Target, a DksA C4-type domain-containing protein from Streptomyces: MLAVSERVTGLNGAPDQTIWHKPVGRIVDEWQNIACSAEEGILSPRAKEDVPIRLDRENEAWCPDCLNLHRQQRRATTQEPPR

Starting design, a 94-residue minibinder: GGNYYYYSIEDFPEFKSFEEWIKEVERIIREEPSPYALFELLQAAMAKAAKDLGLSKEELINAIRKAVENAPPERKKVAEKVLKRLVKVMKYNQ

Modelled complex:
């Protein structure tokens, strides 16, 4: 899945996390809009990456809303005679 | 590719008081032109204050909100955008 990430610093000895989002459009002024909300974005100048849905590294997670939206879009495409 | 800004608690001196820490937060808000670097620096600064001063997640966010309110006018728009994102990512911390 094409994705962008943000780093979340852990507090009180917790490890840092990488949170993956589904991007929408291009980066504008260090802002990347994300699919789960028209008003949401991340501060990430990083390039988009193709990321496996099953994450295999520690301290990485999908934004749940972005992942759910991706899964809904795949189901809609698969079931798409009426669209 | 490109330049990635990564900051950690090791980029800050030990803070011995809230006043010492908030002065550094206010300096970072005034001086860091990149919203990305500002976001990463403030995350690291929050982690350092949690370690050195025992501040809770709520205390950290409230202090940074006050620092943003006190920011110079030319810094407020950027700082408010960064603060909004900081509040949202803190959901991933317990």

The site on the target is mostly strand and loop. It takes in the stretch from Glu6 to Asn12, nearby Gln17 and Ile19, the loop bearing Glu30 and Trp31, and the loop from Glu39 to Arg46. The binder meets it mainly with helices 2 and 4. All structures and binding outcomes here come from computation, not measurement. Each round makes substitutions in the working design, the best one so far, and is compared with it.

Round 1, p.Pro35Glu/p.Glu40Arg/p.Gln43Pro/p.Tyr92Phe, gives a large predicted loss. The variant cannot be placed reliably on the target. Binder Gln43, in helix 2, normally hydrogen-bonds to the backbone of target Arg7 and Thr9. Proline cannot do this and tends to break helices, making it a plausible culprit, though the other substitutions may contribute.

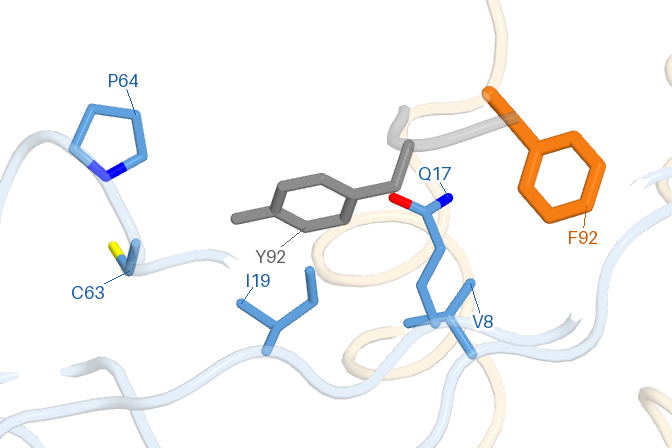
Here p.Tyr92Phe is laid onto the earlier pose near target Val8, Gln17 and Ile19, with the old side chain gray, the new one orange and target residues blue. Throughout, dashed lines are the polar contacts of just the one model drawn; the discussion ignores those that don't recur across predictions.

In round 2, p.Tyr36Lys/p.Phe39Leu/p.Ala47Gly/p.Val89Ile brings a predicted loss. Binder Tyr36, in helix 2, lies against target Leu43, Ser44 and Pro45 and hydrogen-bonds to Glu30 and Arg46. Lysine keeps only the Leu43 and Ser44 contacts, perhaps because a flexible, positive chain is a poor substitute for a ring beside an arginine. Binder Leu39 still reaches target Leu43, while binder Ile89 only grazes target Glu6 and Val8.

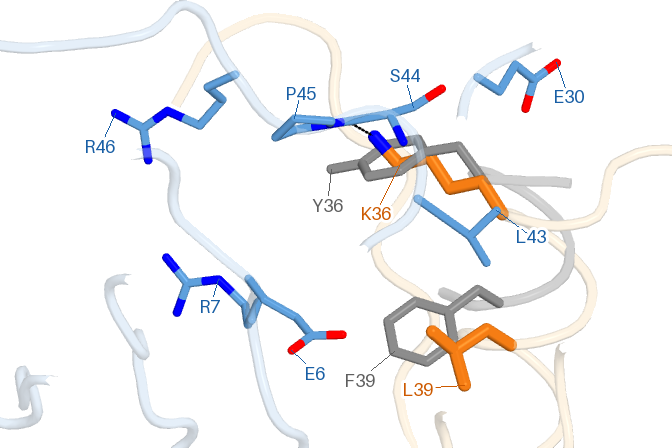
The substitutions p.Tyr36Lys/p.Phe39Leu are shown with target Glu30, Leu43, Ser44, Pro45 and Arg46.

Round 3 tries p.Pro35Asn/p.Val89Phe, for a predicted loss. No dependable binding pose emerges. Binder Val89, in helix 4, rests on target Val8, where a phenyl ring may be too bulky. Replacing binder Pro35 could also unsettle the start of helix 2.

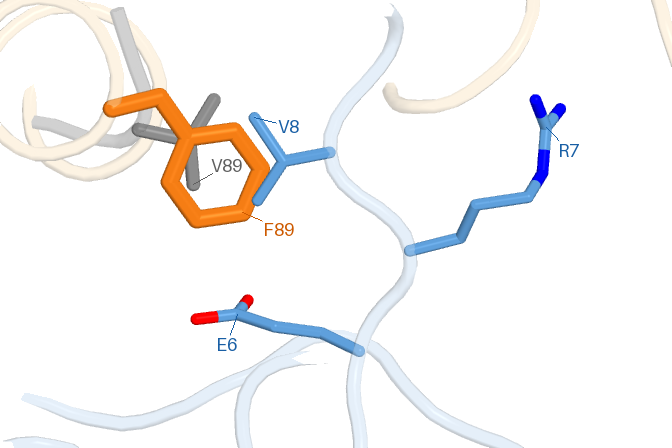
The substitution p.Val89Phe is shown beside target Glu6, Arg7 and Val8.

With p.Tyr6Phe/p.Phe39Arg/p.Glu40Lys/p.Lys57Arg, round 4 ends in a predicted loss. Binder Arg39 trades contact with target Leu43 for salt bridges to target Glu6 and Glu40, and binder Lys40 also pairs with target Glu6. However, the pose shifts: binder residues 6 and 43 lose their hold on target Arg7, and binder Ser34 loses its hydrogen bond to target Glu30. The new charge pairs apparently do not repay this.

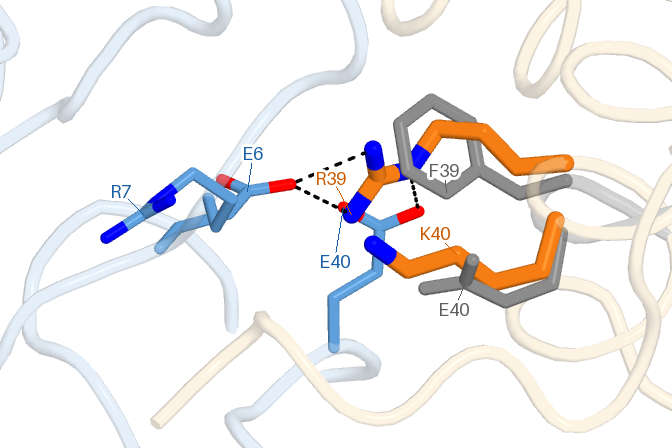
The old binder is laid onto the new pose to show p.Phe39Arg/p.Glu40Lys with target Glu6, Arg7 and Glu40.

Round 5 makes p.Pro35Leu/p.Phe39Ile/p.Ala47Val/p.Lys81Ile, and the predicted loss is large. The modelled complex is too uncertain to read. Beforehand, binder Phe39 leans on target Leu43, and Lys81, in helix 4, on target Trp31. The new isoleucines and valine branch close to the backbone, which may suit these helical positions poorly.

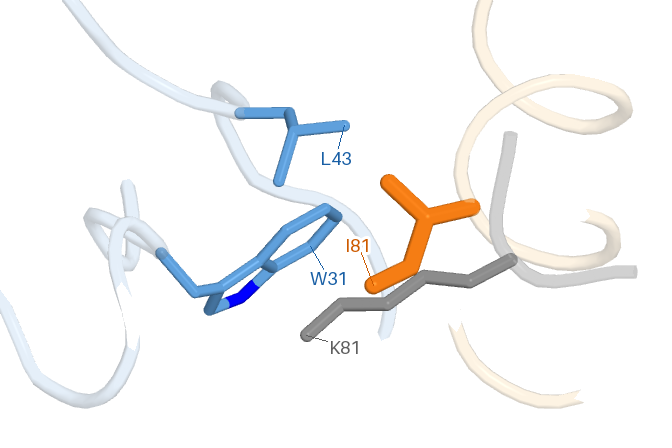
The substitution p.Lys81Ile appears with target Trp31 and Leu43.

Round 6 makes p.Phe18Tyr/p.Lys81Arg/p.Lys84Asn/p.Tyr92Phe, and the result is a predicted gain. Binder Arg81 keeps the contact with target Trp31, whose ring may suit arginine's flat, charged tip. Binder Phe92 stays on target Ile19 but gives up Val8 and the backbone hydrogen bond to Gln17. Binder positions 18 and 84 make no lasting contact. Elsewhere, binder Tyr7 gains a backbone hydrogen bond to target Arg7, and binder Val82 moves from target Leu43 to Trp31. No single substitution can be credited, and all four pass into the working design.

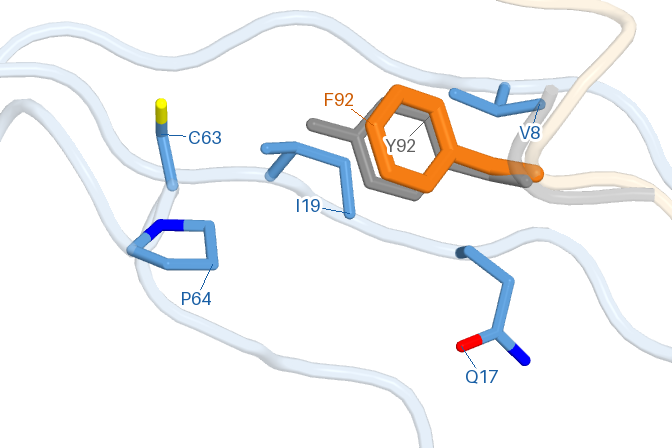
The substitution p.Tyr92Phe is drawn with target Val8, Gln17, Ile19, Cys63 and Pro64.

For round 7, p.Met46Phe/p.Ala50Gly/p.Arg81Tyr/p.Asn93Leu yields a large predicted loss. The variant finds no convincing position on the target. Binder Asn93, in the terminal loop, hydrogen-bonds to the backbone of target Thr9, which a leucine side chain cannot do. The arginine at target Trp31 is also gone, and glycine may weaken the binder's helix 2.

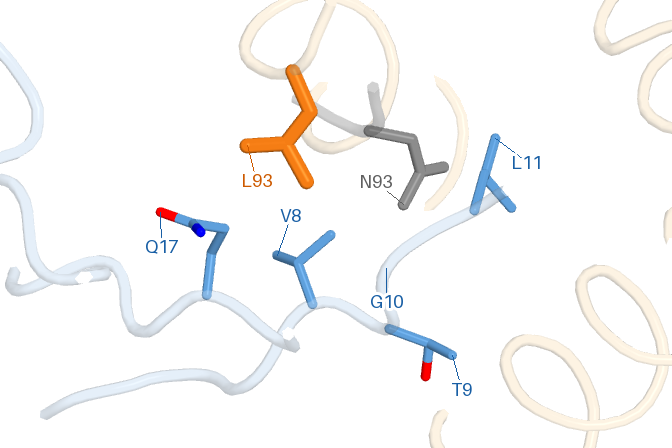
The substitution p.Asn93Leu is shown near target Val8, Thr9, Gly10 and Leu11.

Round 8, p.Tyr6Glu/p.Tyr36Gln/p.Ala44Gly/p.Arg81Lys, produces a large predicted loss. Binder Tyr6 lies along target Arg7 and Arg46 and hydrogen-bonds to the latter; glutamate only brushes them, despite its complementary charge. Binder Gln36 keeps the backbone hydrogen bond to target Glu30 and the contact with Leu43, but loses Pro45 and Arg46. Since binder Lys81 still meets target Trp31, the missing tyrosine rings are the likelier explanation.

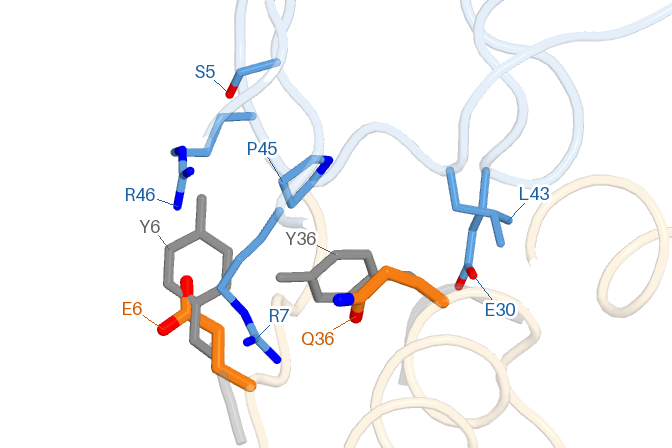
The substitutions p.Tyr6Glu/p.Tyr36Gln are shown with target Arg7, Glu30, Leu43, Pro45 and Arg46.

In round 9, p.Tyr4Phe/p.Tyr36Glu/p.Leu60Val/p.Val89Ile leads to a large predicted loss. Binder Glu36 retains only faint contact with target Leu43 and Pro45, and its charge may be unwelcome near target Glu30. Binder Phe4 comes away from target Pro45, and binder Ser34 loses its bond to target Glu30. A new salt bridge from binder Lys91 to target Asp65 does not appear to compensate.

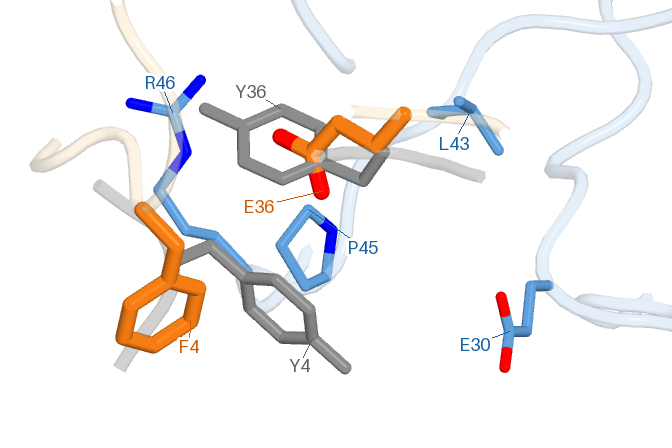
The substitutions p.Tyr4Phe/p.Tyr36Glu are drawn near target Glu30, Leu43, Pro45 and Arg46.

Round 10 pairs p.Glu40Gln/p.Val89Ile, with a predicted loss. In the working design, binder Glu40 forms a salt bridge from helix 2 to target Arg7. Neutral glutamine hardly reaches that arginine, and binder Tyr7 loses its backbone bond to it too. Binder Ile89 keeps target Val8 but loses Glu6. Either substitution could be responsible.

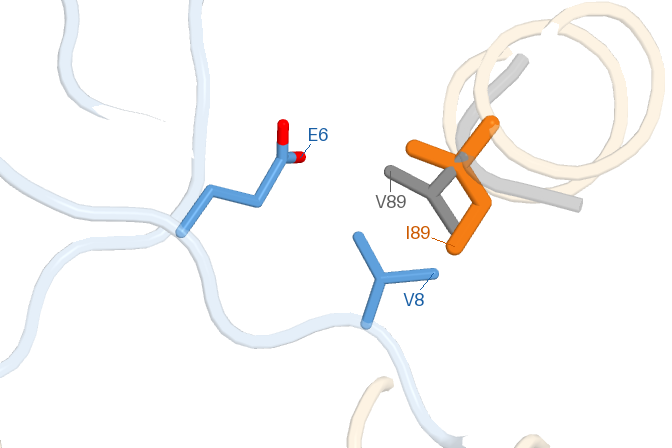
The substitution p.Val89Ile is shown beside target Glu6 and Val8.

Round 11, p.Glu26Met/p.Lys66Glu, leaves predicted binding essentially unchanged. These binder positions, in helices 1 and 3, make no sustained contact with the target before or after, which fits the neutral result. The substitutions are not kept.

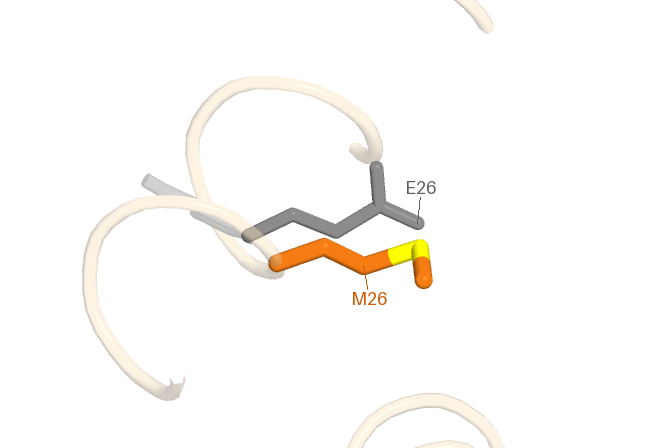
The substitution p.Glu26Met is shown with no target residue close enough to draw.

With p.Tyr4Ile/p.Tyr7Phe/p.Arg85Glu/p.Phe92Thr, round 12 shows a large predicted loss. No trustworthy pose remains. Binder Arg85, in helix 4, forms a salt bridge with target Glu6 and lies against Trp31 and Ile42, so reversing its charge probably introduces repulsion. The binder also loses the rings that meet target Pro45 and Ile19.

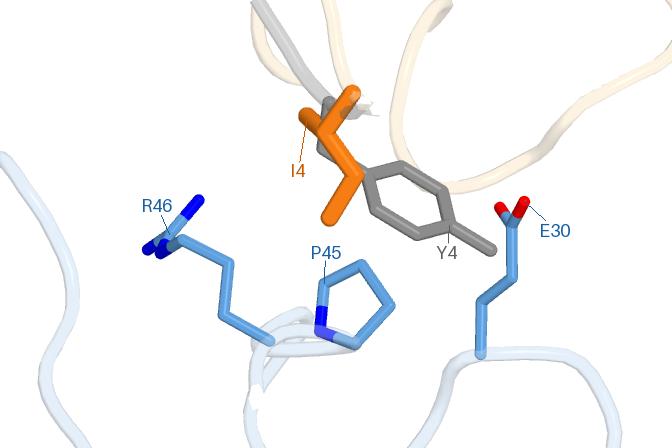
Here p.Tyr4Ile is laid onto the earlier pose beside target Glu30, Pro45 and Arg46.

Round 13 tries p.Val89Ala/p.Gln94Arg, for a predicted gain. Binder Ala89 touches target Glu6 and Val8 more lightly than valine does, and the terminal Arg94 just reaches target Gln17. Meanwhile binder Pro35 settles against target Leu43, and binder Phe39 against target Glu6. A smaller residue at 89 may let the surfaces fit more closely, consistent with the losses in variants carrying isoleucine or phenylalanine there, but its effect cannot be separated from that of Arg94. Both substitutions join the working design.

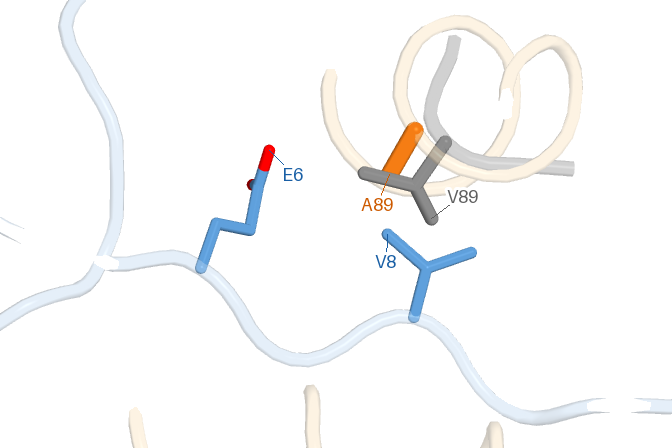
The substitution p.Val89Ala is drawn with target Glu6 and Val8.

In round 14, p.Pro35His/p.Ala47Leu/p.Arg85Leu/p.Phe92Thr results in a large predicted loss. The binder's placement becomes uncertain. Leucine at 85 cannot form the salt bridge to target Glu6, and threonine at 92 offers target Ile19 less nonpolar surface. Histidine also replaces the compact binder proline at target Leu43, so several causes are possible.

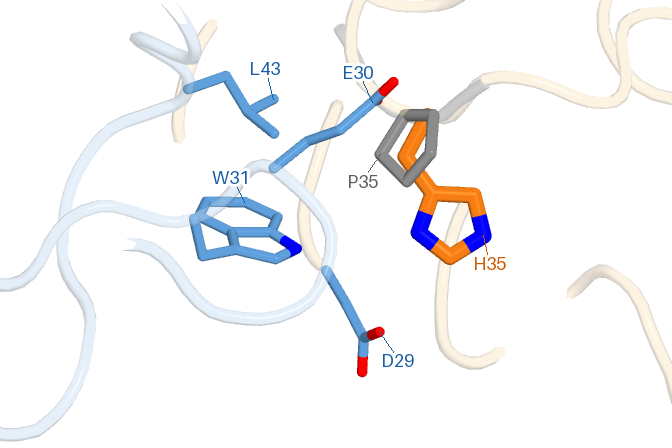
Here p.Pro35His is laid onto the earlier pose near target Glu30, Trp31 and Leu43.

Round 15, p.Glu10Asn/p.Glu40Gln, comes out as a predicted loss. Binder position 10 has no stable contact in either form. Binder Gln40 again gives up the salt bridge to target Arg7, and binder Gln43 slips off target Val8. The missing charge at binder position 40 is the more direct explanation.

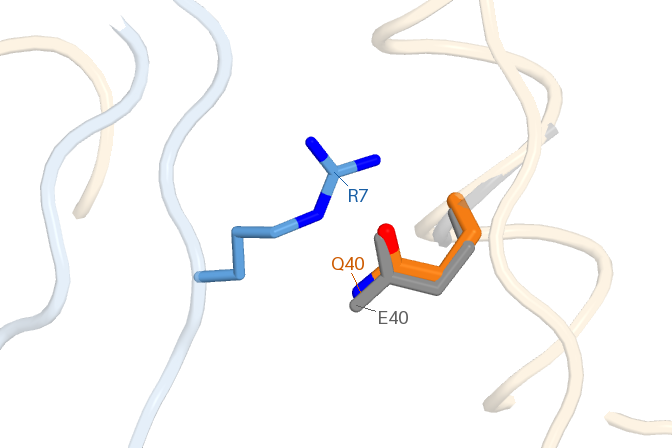
The substitution p.Glu40Gln is shown beside target Arg7.

Round 16 makes p.Ser34Asp/p.Arg94Tyr, and a large predicted loss follows. Binder Ser34, just before helix 2, hydrogen-bonds to target Glu30. Aspartate instead puts a negative charge next to that glutamate, and binder Tyr36 loses its backbone bond to it as well, suggesting repulsion. Binder Tyr94 gains contact with target Ile19, but neighboring Asn93 loses its bond to target Thr9, so both substitutions may carry a cost.

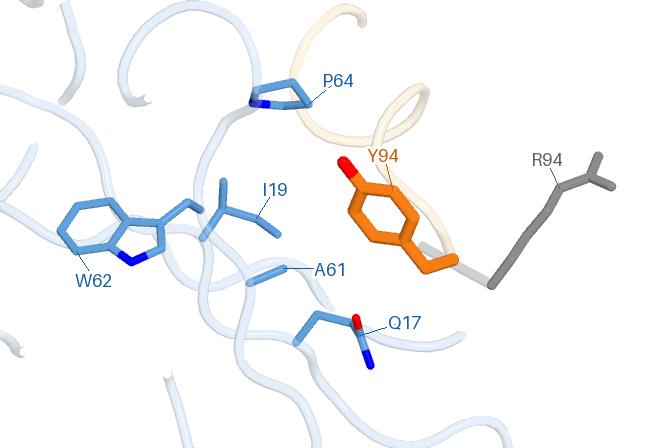
The substitution p.Arg94Tyr appears with target Gln17, Ile19, Trp62 and Pro64.

For round 17, p.Ile9Lys/p.Lys57Ile gives a predicted loss. Binder position 9 stays clear of the target, and position 57, in helix 3, rests against target Leu11 as either lysine or isoleucine. The contacts do not explain this result.

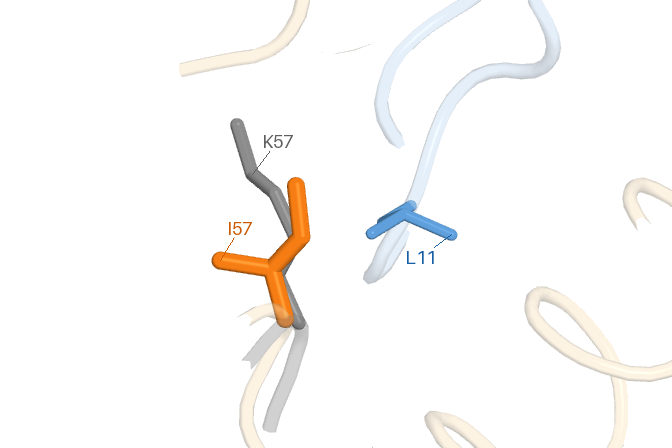
The substitution p.Lys57Ile is drawn beside target Leu11.

In round 18, p.Gly2Ser/p.Glu40Gln registers a predicted loss. Binder Ser2 makes only glancing contact with target Glu30 and Pro45. As in round 15, the salt bridge to target Arg7 disappears and binder Gln43 leaves target Val8. Seeing this with different accompanying substitutions strengthens the inference that the binder needs the charge of its Glu40.

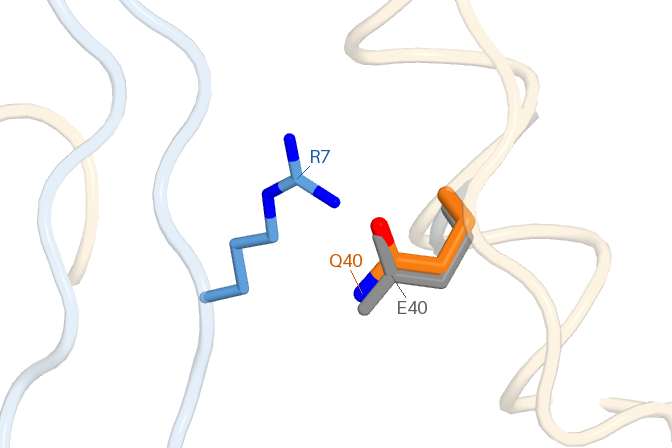
The substitution p.Glu40Gln is drawn with target Arg7.

Round 19, p.Trp21Phe/p.Phe39Asn, returns a predicted loss. Binder Phe39 spans target Glu6 and Leu43, whereas the smaller, polar asparagine keeps only Leu43. Binder Gln43 also loses target Val8, although binder Pro35 gains target Trp31. Binder position 21, in helix 1, stays off the target, but shrinking it could affect the fold.

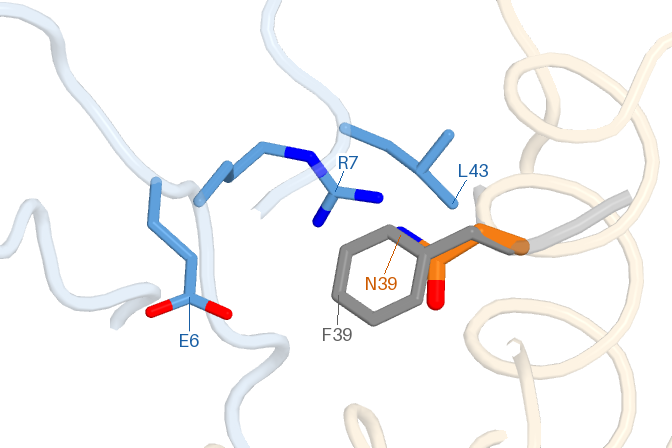
The substitution p.Phe39Asn is shown with target Glu6, Arg7 and Leu43.

The best design overall is that of round 13, which carries p.Phe18Tyr/p.Lys81Arg/p.Lys84Asn/p.Val89Ala/p.Tyr92Phe/p.Gln94Arg. It shows a large predicted gain over the start, and its interface is modelled with confidence.

Final design: GGNYYYYSIEDFPEFKSYEEWIKEVERIIREEPSPYALFELLQAAMAKAAKDLGLSKEELINAIRKAVENAPPERKKVAERVLNRLVKAMKFNR

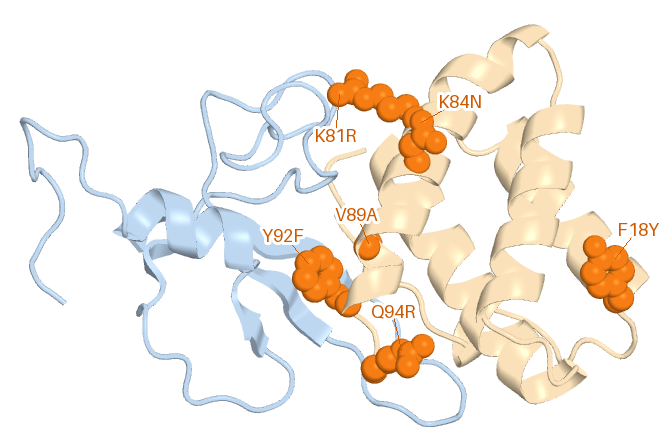
The whole final complex is shown with the target pale blue, the binder pale orange and the side chains that differ from the start as orange spheres.

The predictions favor a binder that covers the target's nonpolar patches and arginines with rings, though every round changes several positions and single-residue preferences remain inferences. Binder Tyr36 covers target Leu43 and Pro45 and hydrogen-bonds to Glu30 and Arg46, supported by binder Tyr4 and Tyr6. Binder Pro35 and Phe39 also meet target Leu43, and binder Phe92 meets target Ile19. Binder Lys57, Leu60 and Met90 gather around target Leu11.

The favored charges are an acid at binder position 40 for target Arg7, arginine at 85 for target Glu6, and lysine at 88 for target Glu40. A long basic side chain at 81, arginine in the best design, lies against target Trp31. Neutral hydrogen-bonding side chains complete the interface: binder Ser34 for target Glu30, and binder Gln43 and Asn93 for the target backbone at Arg7 and Thr9. Binder position 89, facing target Val8, appears best kept small.

The predictions argue against acids at binder positions 34, 36 and 85, against removing the charge at 40 or adding bulk at 89, and against proline or glycine within helix 2 beyond its first turn. They also disfavor trading the interface rings for polar side chains, even where a new salt bridge seems available.